The starting design is a 63-residue minibinder that lies against a nucleotide-binding universal stress protein of the UspA family from Pseudonocardia, holding on mainly through one strand and one helix.

Target sequence: MSDPTLVVGHGQDPSSDHALHAAVDLAQRLGGRLHVVHVIDLHDYPINIDAPDWEQRGAEAVAAERRHVEGMLIDAPVPWTYEARHGDPAKVLCTAAEEHDALLIVVGSRGEGLRRALGRLMDPSISHGVIQRQHRPVLVVPAHE

Starting design: MILEPFQKFYPYDEESADFRIYFFDPDGDLKALNFDDTEEAFEFVEELVEENEVSPVLIVRLN

Backbone model:
Amino acid sequence: MSDPTLVVGHGQDPSSDHALHAAVDLAQRLGGRLHVVHVIDLHDYPINIDAPDWEQRGAEAVAAERRHVEGMLIDAPVPWTYEARHGDPAKVLCTAAEEHDALLIVVGSRGEGLRRALGRLMDPSISHGVIQRQHRPVLVVPAHE
Amino acid sequence: MILEPFQKFYPYDEESADFRIYFFDPDGDLKALNFDDTEEAFEFVEELVEENEVSPVLIVRLN
């Protein structure tokens, strides 16, 4: 069975929640499924390596994000999976999309830096390897109230 | 009409385009624009998103 898979990136930014909701709606309309990817970028976490519990605090933040996504998707009308993966956001998303043979990649709009994010996901002149071979469409979901 | 300035700037030569951007205009109609320049394509997406549109924008790499 070859139901289409949508890969959606998710983080703590509110636009990520909008992206997830849009991905659920689109997957339902397509008869497909979601693969949700939380990209863990160590630069985004407060790191104090002098604090004895910094690893535990990092693990708790990742677990909290998973619970948030699971709560948003508990009643979703589509099949879904979730993973957290360390690395560069664009590379992680492209790799996950290739592994799942995704129809498209869904991202939220970050107010600042969207053009740079698109470049890292789609511009072959600034990417190599997996990113340079990335031809899957990207769906950008605006942050909106 | 929101598309008129962009149509004059970006001709519809699909064989030379690098990107196609699909979006909904304010009336809810699906539109598409082709771009032969990467920076112009991504800048257009950024402008669409900044106008607080509720609709998603789909970016397709053609080459």

The binder's third strand pairs with a target strand, with backbone hydrogen bonds from binder Val57 to target Val140 and from binder Ile59 to target Val138. Beside it, the binder's second helix sets Phe42, Val45 and Val49 against a target helix bearing Leu114, Arg115, Leu118 and Gly119. Every structure and binding outcome described here is computed, not measured. Each new design is compared with the parent sequence, the best design up to that point.

The first design, F42L/E43D, performs about as well as the parent sequence in silico. Binder Leu42 keeps the phenylalanine's contacts with target Arg115, Leu118 and Gly119 and adds Met122, while binder Asp43 and Glu46 form salt bridges with target Arg115. Some packing disappears elsewhere, including that of binder Val45 on target Leu118, so gains and losses may cancel. Neither change is kept.

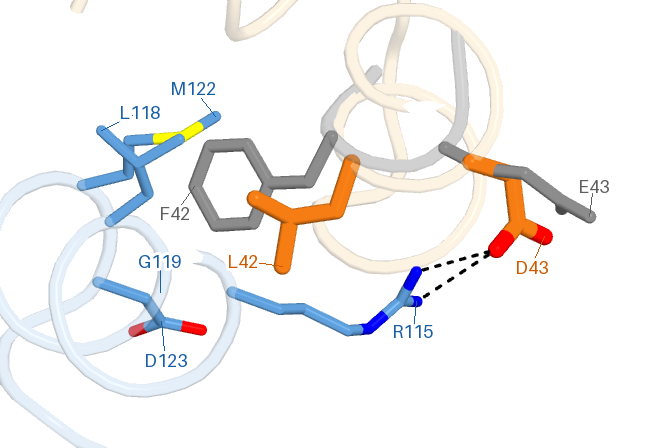
F42L/E43D, with old side chains in gray, new ones in orange, and target Arg115, Leu118, Gly119, Met122 and Asp123 in blue. Only one of the repeated predictions is pictured each time, with dashes for its possible hydrogen bonds; a bond that most other predictions lack is treated as absent in the text.

With V60R, the modelled interaction is essentially unchanged. This third-strand position rests on target Pro137 as either valine or arginine, probably because the arginine's hydrocarbon stem can supply a similar nonpolar surface. Valine stays.

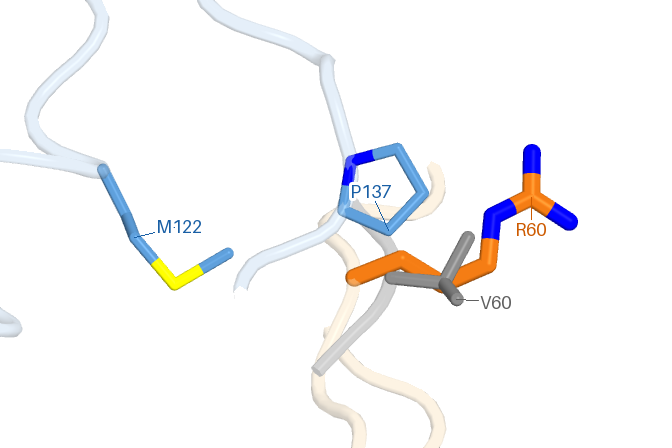
V60R with target Met122 and Pro137.

F42L/I59Q underperforms badly in silico and is dropped. No reliable placement emerges for this binder, so only the old contacts can guide us. Binder Ile59 lies against target Met122 and Val140 within the paired strand, a greasy setting likely to suit a polar amide poorly. That makes glutamine a suspect, although it is not tested alone.

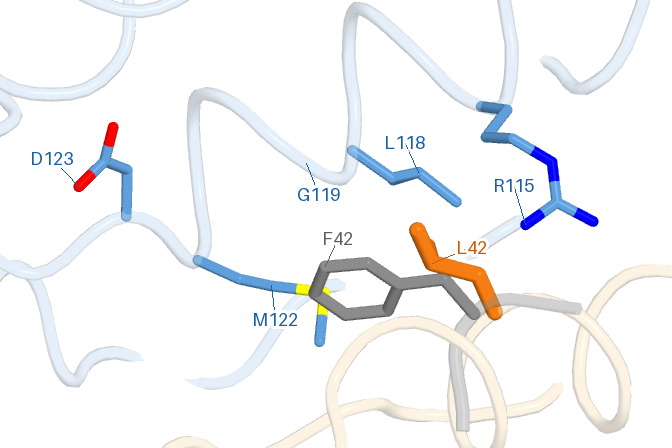
F42L with target Arg115, Leu118, Gly119, Met122 and Asp123.

Under T38K/V49Q, the modelled interaction gets weaker. In the binder's second helix, Lys38 turns a packing contact with target Asp123 into a salt bridge, and Gln49 adds a hydrogen bond to target Ser109. However, the glutamine sits among nonpolar target residues Leu114, Val140 and Pro142, and binder Pro56 loses target Leu139. The new polar bonds may not repay the cost of shedding water. The pair is discarded.

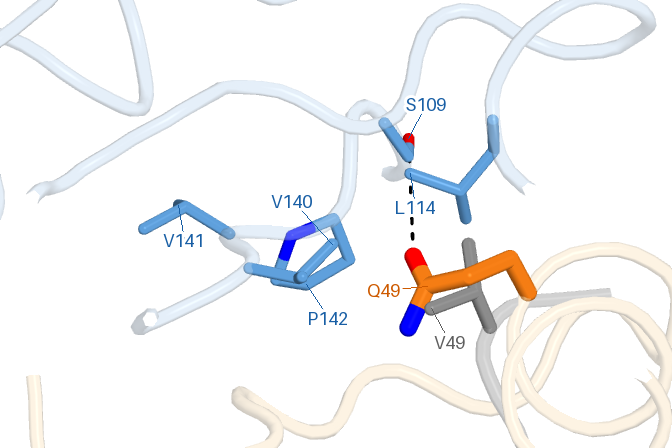
V49Q with target Ser109, Leu114, Val140, Val141 and Pro142.

F42I/V57M comes out level with the parent sequence in silico. Binder Ile42 still meets target Arg115 and Leu118 but no longer reaches Gly119. Binder Met57 preserves the backbone bond to target Val140 and adds side-chain packing there, while binder Ile59 loses its own contact with that valine. Packing seems merely redistributed, and the parent sequence stands.

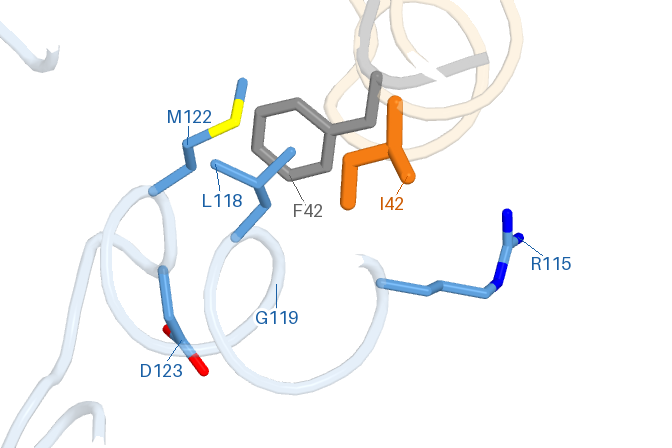
F42I with target Arg115, Leu118, Gly119, Met122 and Asp123.

S55L outperforms the parent sequence in silico and is carried forward. The position lies in the loop before the binder's third strand and only grazes target Pro142, whether serine or leucine, so its own contacts do not explain the gain. Elsewhere, binder Glu46 now leans on target Leu114 and Arg115, although binder Glu39 comes near the like-charged target Asp123. The loop may be influencing how the helix settles.

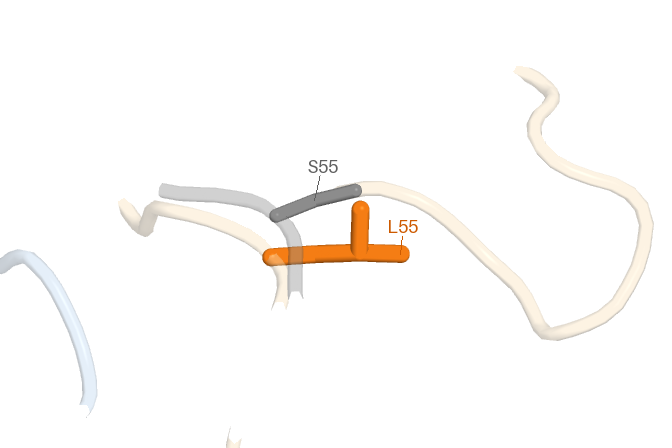
S55L, with no target residue near enough to be drawn.

Adding N52G/V57L makes the modelled interaction stronger. Binder Leu57 retains the backbone bond to target Val140, and its longer side chain reaches target Pro142. In the binder's loop, Asn52 only brushes target Pro142 and Gly52 only brushes target His144, but neighbouring Glu53 gains a backbone hydrogen bond to that histidine. Binder Val49 gives up target Ser109. Glycine may let the loop turn more easily while leucine fills space, though their contributions cannot be separated. Both join S55L in the parent sequence.

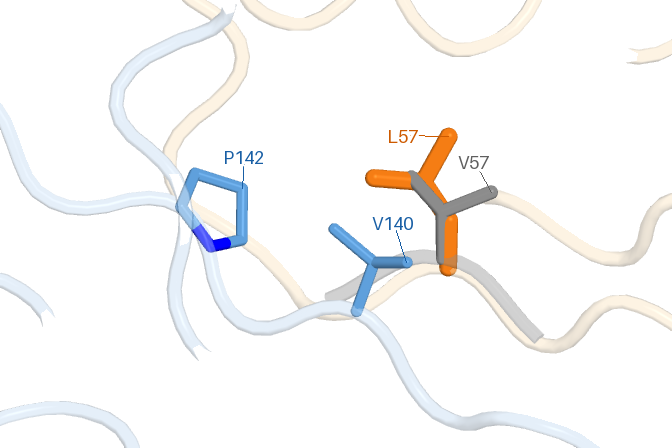
V57L with target Val140 and Pro142.

L3F makes no appreciable difference in silico and is not kept. This position in the binder's first helix has no lasting contact with the target as either residue, so the aromatic ring apparently has nothing to add to the interface.

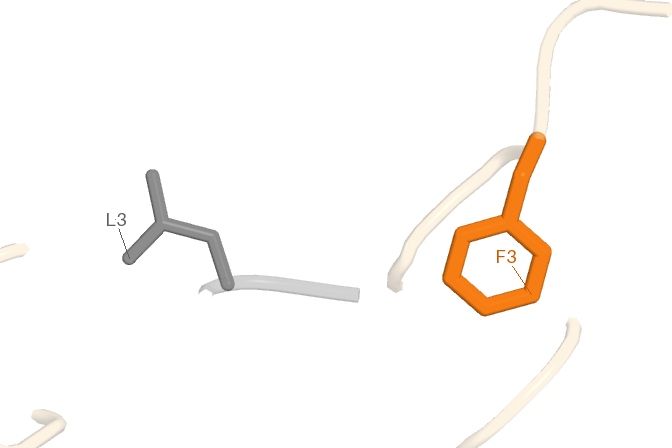
L3F, with the old binder laid onto the new pose and no target residue near enough to be drawn.

With P56I, the modelled interaction weakens. Just ahead of the binder's third strand, isoleucine keeps proline's contact with target Leu139 and adds Val141. Yet hydrogen bonds vanish on both sides, from binder Glu53 to target His144 and from binder Arg61 to the backbone of target Gln134. Proline restricts the backbone, and that shape may be worth more than extra packing. It is retained.

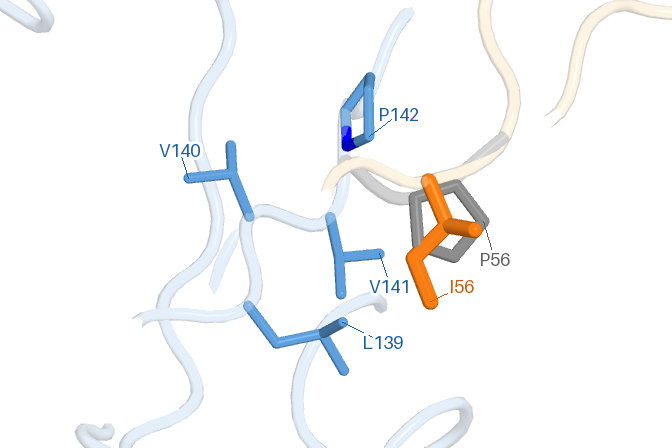
P56I with target Leu139, Val140, Val141 and Pro142.

F42L on its own underperforms the parent sequence by a wide margin in silico and is rejected. In this parent, binder Phe42 spans target Arg115, Leu118, Gly119 and Met122. Leucine falls short of Met122, and farther along the helix binder Val45 loses target Leu118 and binder Glu46 loses target Leu114. The same change is tolerated alongside E43D in the starting design, so its cost appears to depend on the surrounding sequence. Here the ring may help seat the whole helix.

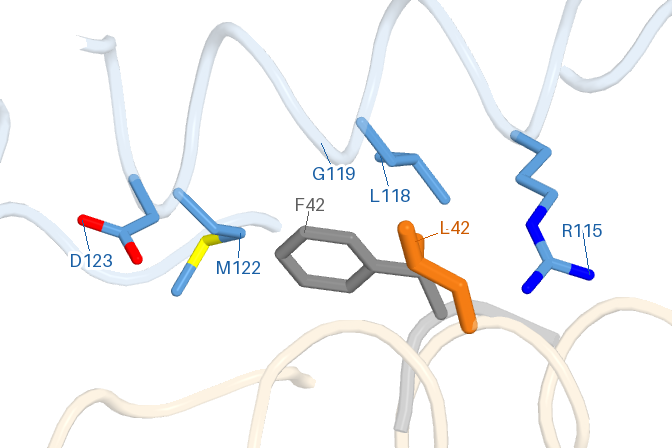
F42L with target Arg115, Leu118, Gly119, Met122 and Asp123.

V54P/P56I leaves the modelled interaction much weaker. Binder Val54 skims target Pro142 and His144, whereas Pro54 has no steady partner, and binder Ile56 meets target Leu139 as proline does. The bond from binder Glu53 to target His144 is lost again. Shifting the proline plausibly distorts the loop, and neither change is adopted.

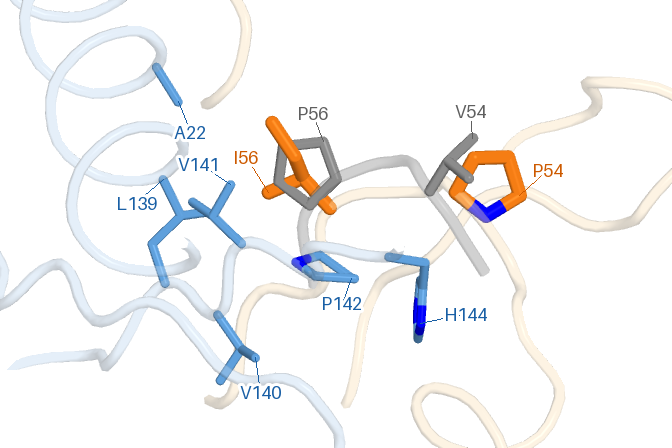
V54P/P56I with target Ala22, Leu139, Val140, Val141, Pro142 and His144.

E39D/F42L underperforms heavily in silico. Binder Glu39 has a salt bridge to target Arg115 that the shorter aspartate does not make, and binder Leu42 holds only target Leu118 out of the patch the ring covers. Since F42L alone is already very costly in this parent sequence, the lost bridge need not be the cause. The pair is set aside.

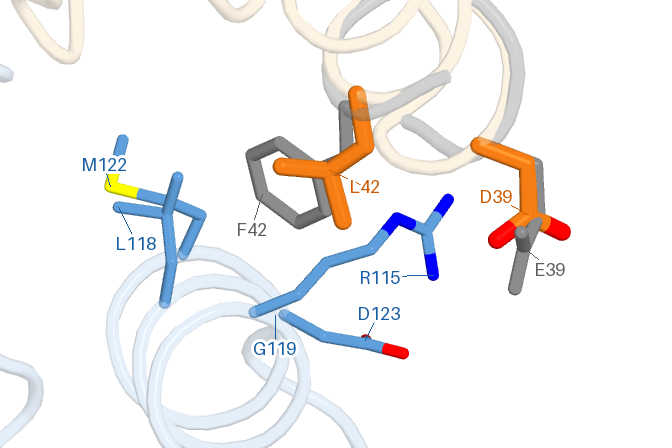
E39D/F42L with target Arg115, Leu118, Gly119, Met122 and Asp123.

With F42H, the modelled interaction becomes far weaker, and the prediction no longer settles on a trustworthy complex. Histidine offers a flat ring, but a smaller and more polar one, probably a poor match for the nonpolar surface around target Leu118 and Met122. Phenylalanine remains.

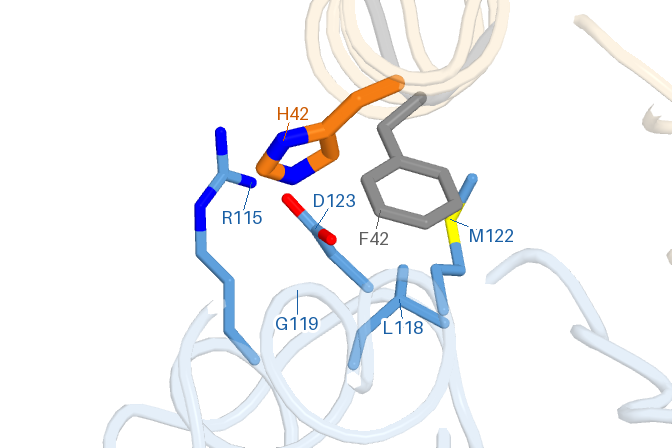
F42H with target Arg115, Leu118, Gly119, Met122 and Asp123.

Y10M sharply underperforms in silico and is dropped. Neither residue at this binder loop position touches the target consistently, so direct contacts offer no explanation. Binder Glu53 and Arg61 nevertheless lose their hydrogen bonds to target His144 and Gln134, hinting that the tyrosine supports the binder's own fold.

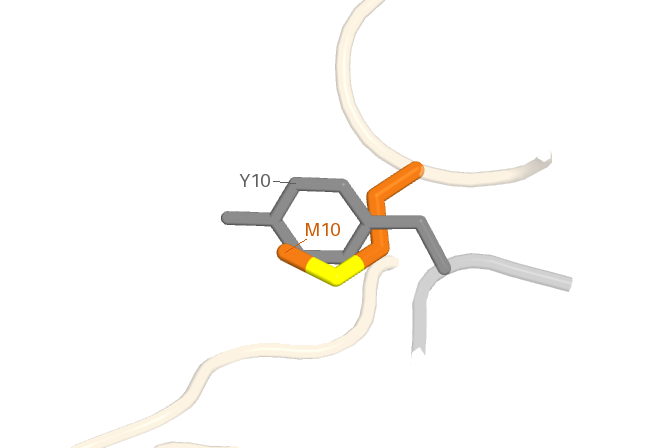
Y10M, with no target residue close enough to appear.

L62P greatly weakens the modelled interaction, leaving the binder's placement uncertain. Binder Leu62 has no stable target contact, but it directly follows the third strand. Proline lacks a backbone amide hydrogen and could disturb the strand's end or the fold around it. Leucine is kept.

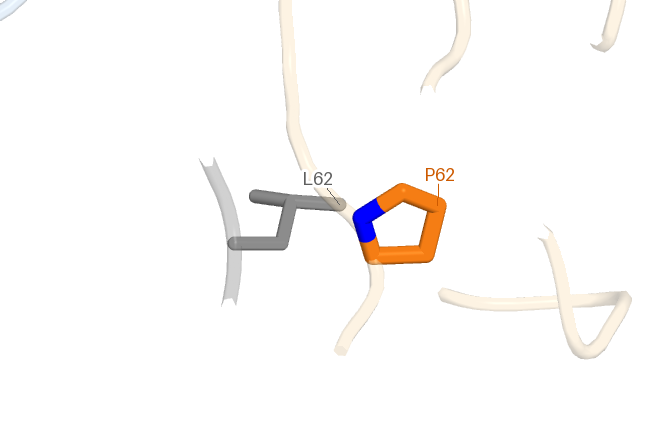
L62P laid onto the earlier design's pose, with no target residue near enough to be drawn.

E39D alone roughly matches the parent sequence in silico and is not taken up. The salt bridge to target Arg115 dwindles to a glancing contact, and binder Arg61 moves its hydrogen bond from the backbone of target Gln134 to that of Gln132. The bridge therefore looks dispensable, which points to leucine as the main liability in E39D/F42L.

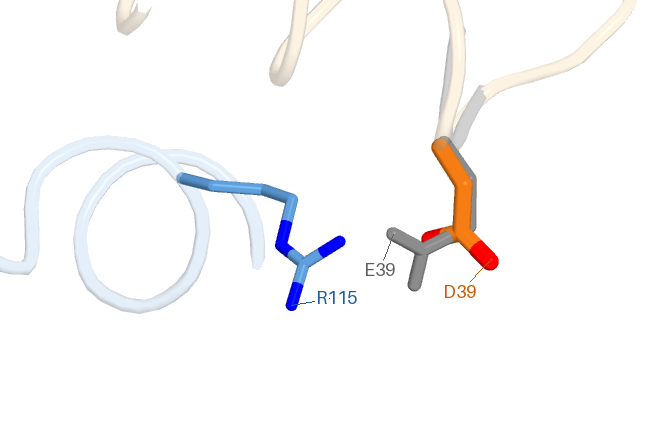
E39D with target Arg115.

L58R underperforms severely in silico and is rejected. From the middle of the paired strand, binder Leu58 rests on target Pro137 and Leu139. Arginine finds no lasting contact, and the binder adopts a different pose. A charged group is probably hard to accommodate on this nonpolar patch.

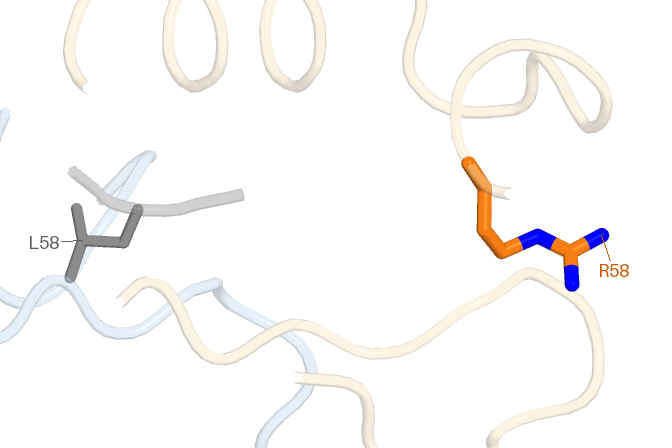
L58R, with the old binder laid onto the new pose and no target residue close enough to appear.

The best design overall carries N52G/S55L/V57L. It far outperforms the starting design in silico, and its interface is predicted with confidence.

Final design: MILEPFQKFYPYDEESADFRIYFFDPDGDLKALNFDDTEEAFEFVEELVEEGEVLPLLIVRLN

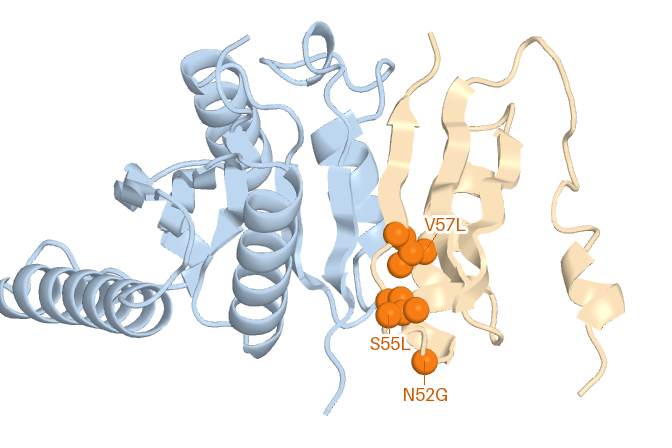
The final complex, with the target in pale blue, the binder in pale orange and the changes N52G/S55L/V57L as orange spheres.

Against this target, the predictions favor a binder strand that pairs with the backbone of target Val138 and Val140 and covers the nearby surface with nonpolar side chains. Binder Leu57 meets target Pro142, binder Leu58 covers target Pro137 and Leu139, and binder Ile59 lies on target Met122 and Val140. Arginine is tolerated at binder position 60, at least in the starting design, but strongly disfavored at 58.

They also favor a hydrophobic helix face, with binder Phe42 across the target surface from Arg115 to Met122, backed by binder Val45 and Val49. Smaller aliphatic residues at position 42 break even only with companion changes in the starting design, while the improved binder calls for phenylalanine over leucine or histidine. Designs that add salt bridges along this helix show no predicted advantage.

The computed gains come from the binder's connecting loop and the start of its strand, with Leu55 and the combination of Gly52 and Leu57, while proline is preferred at 56. The predictions argue against putting polar or charged groups into the nonpolar contacts, shifting the loop's proline, or adding a proline after the strand. They also counsel care with binder residues such as Tyr10, which can matter without touching the target.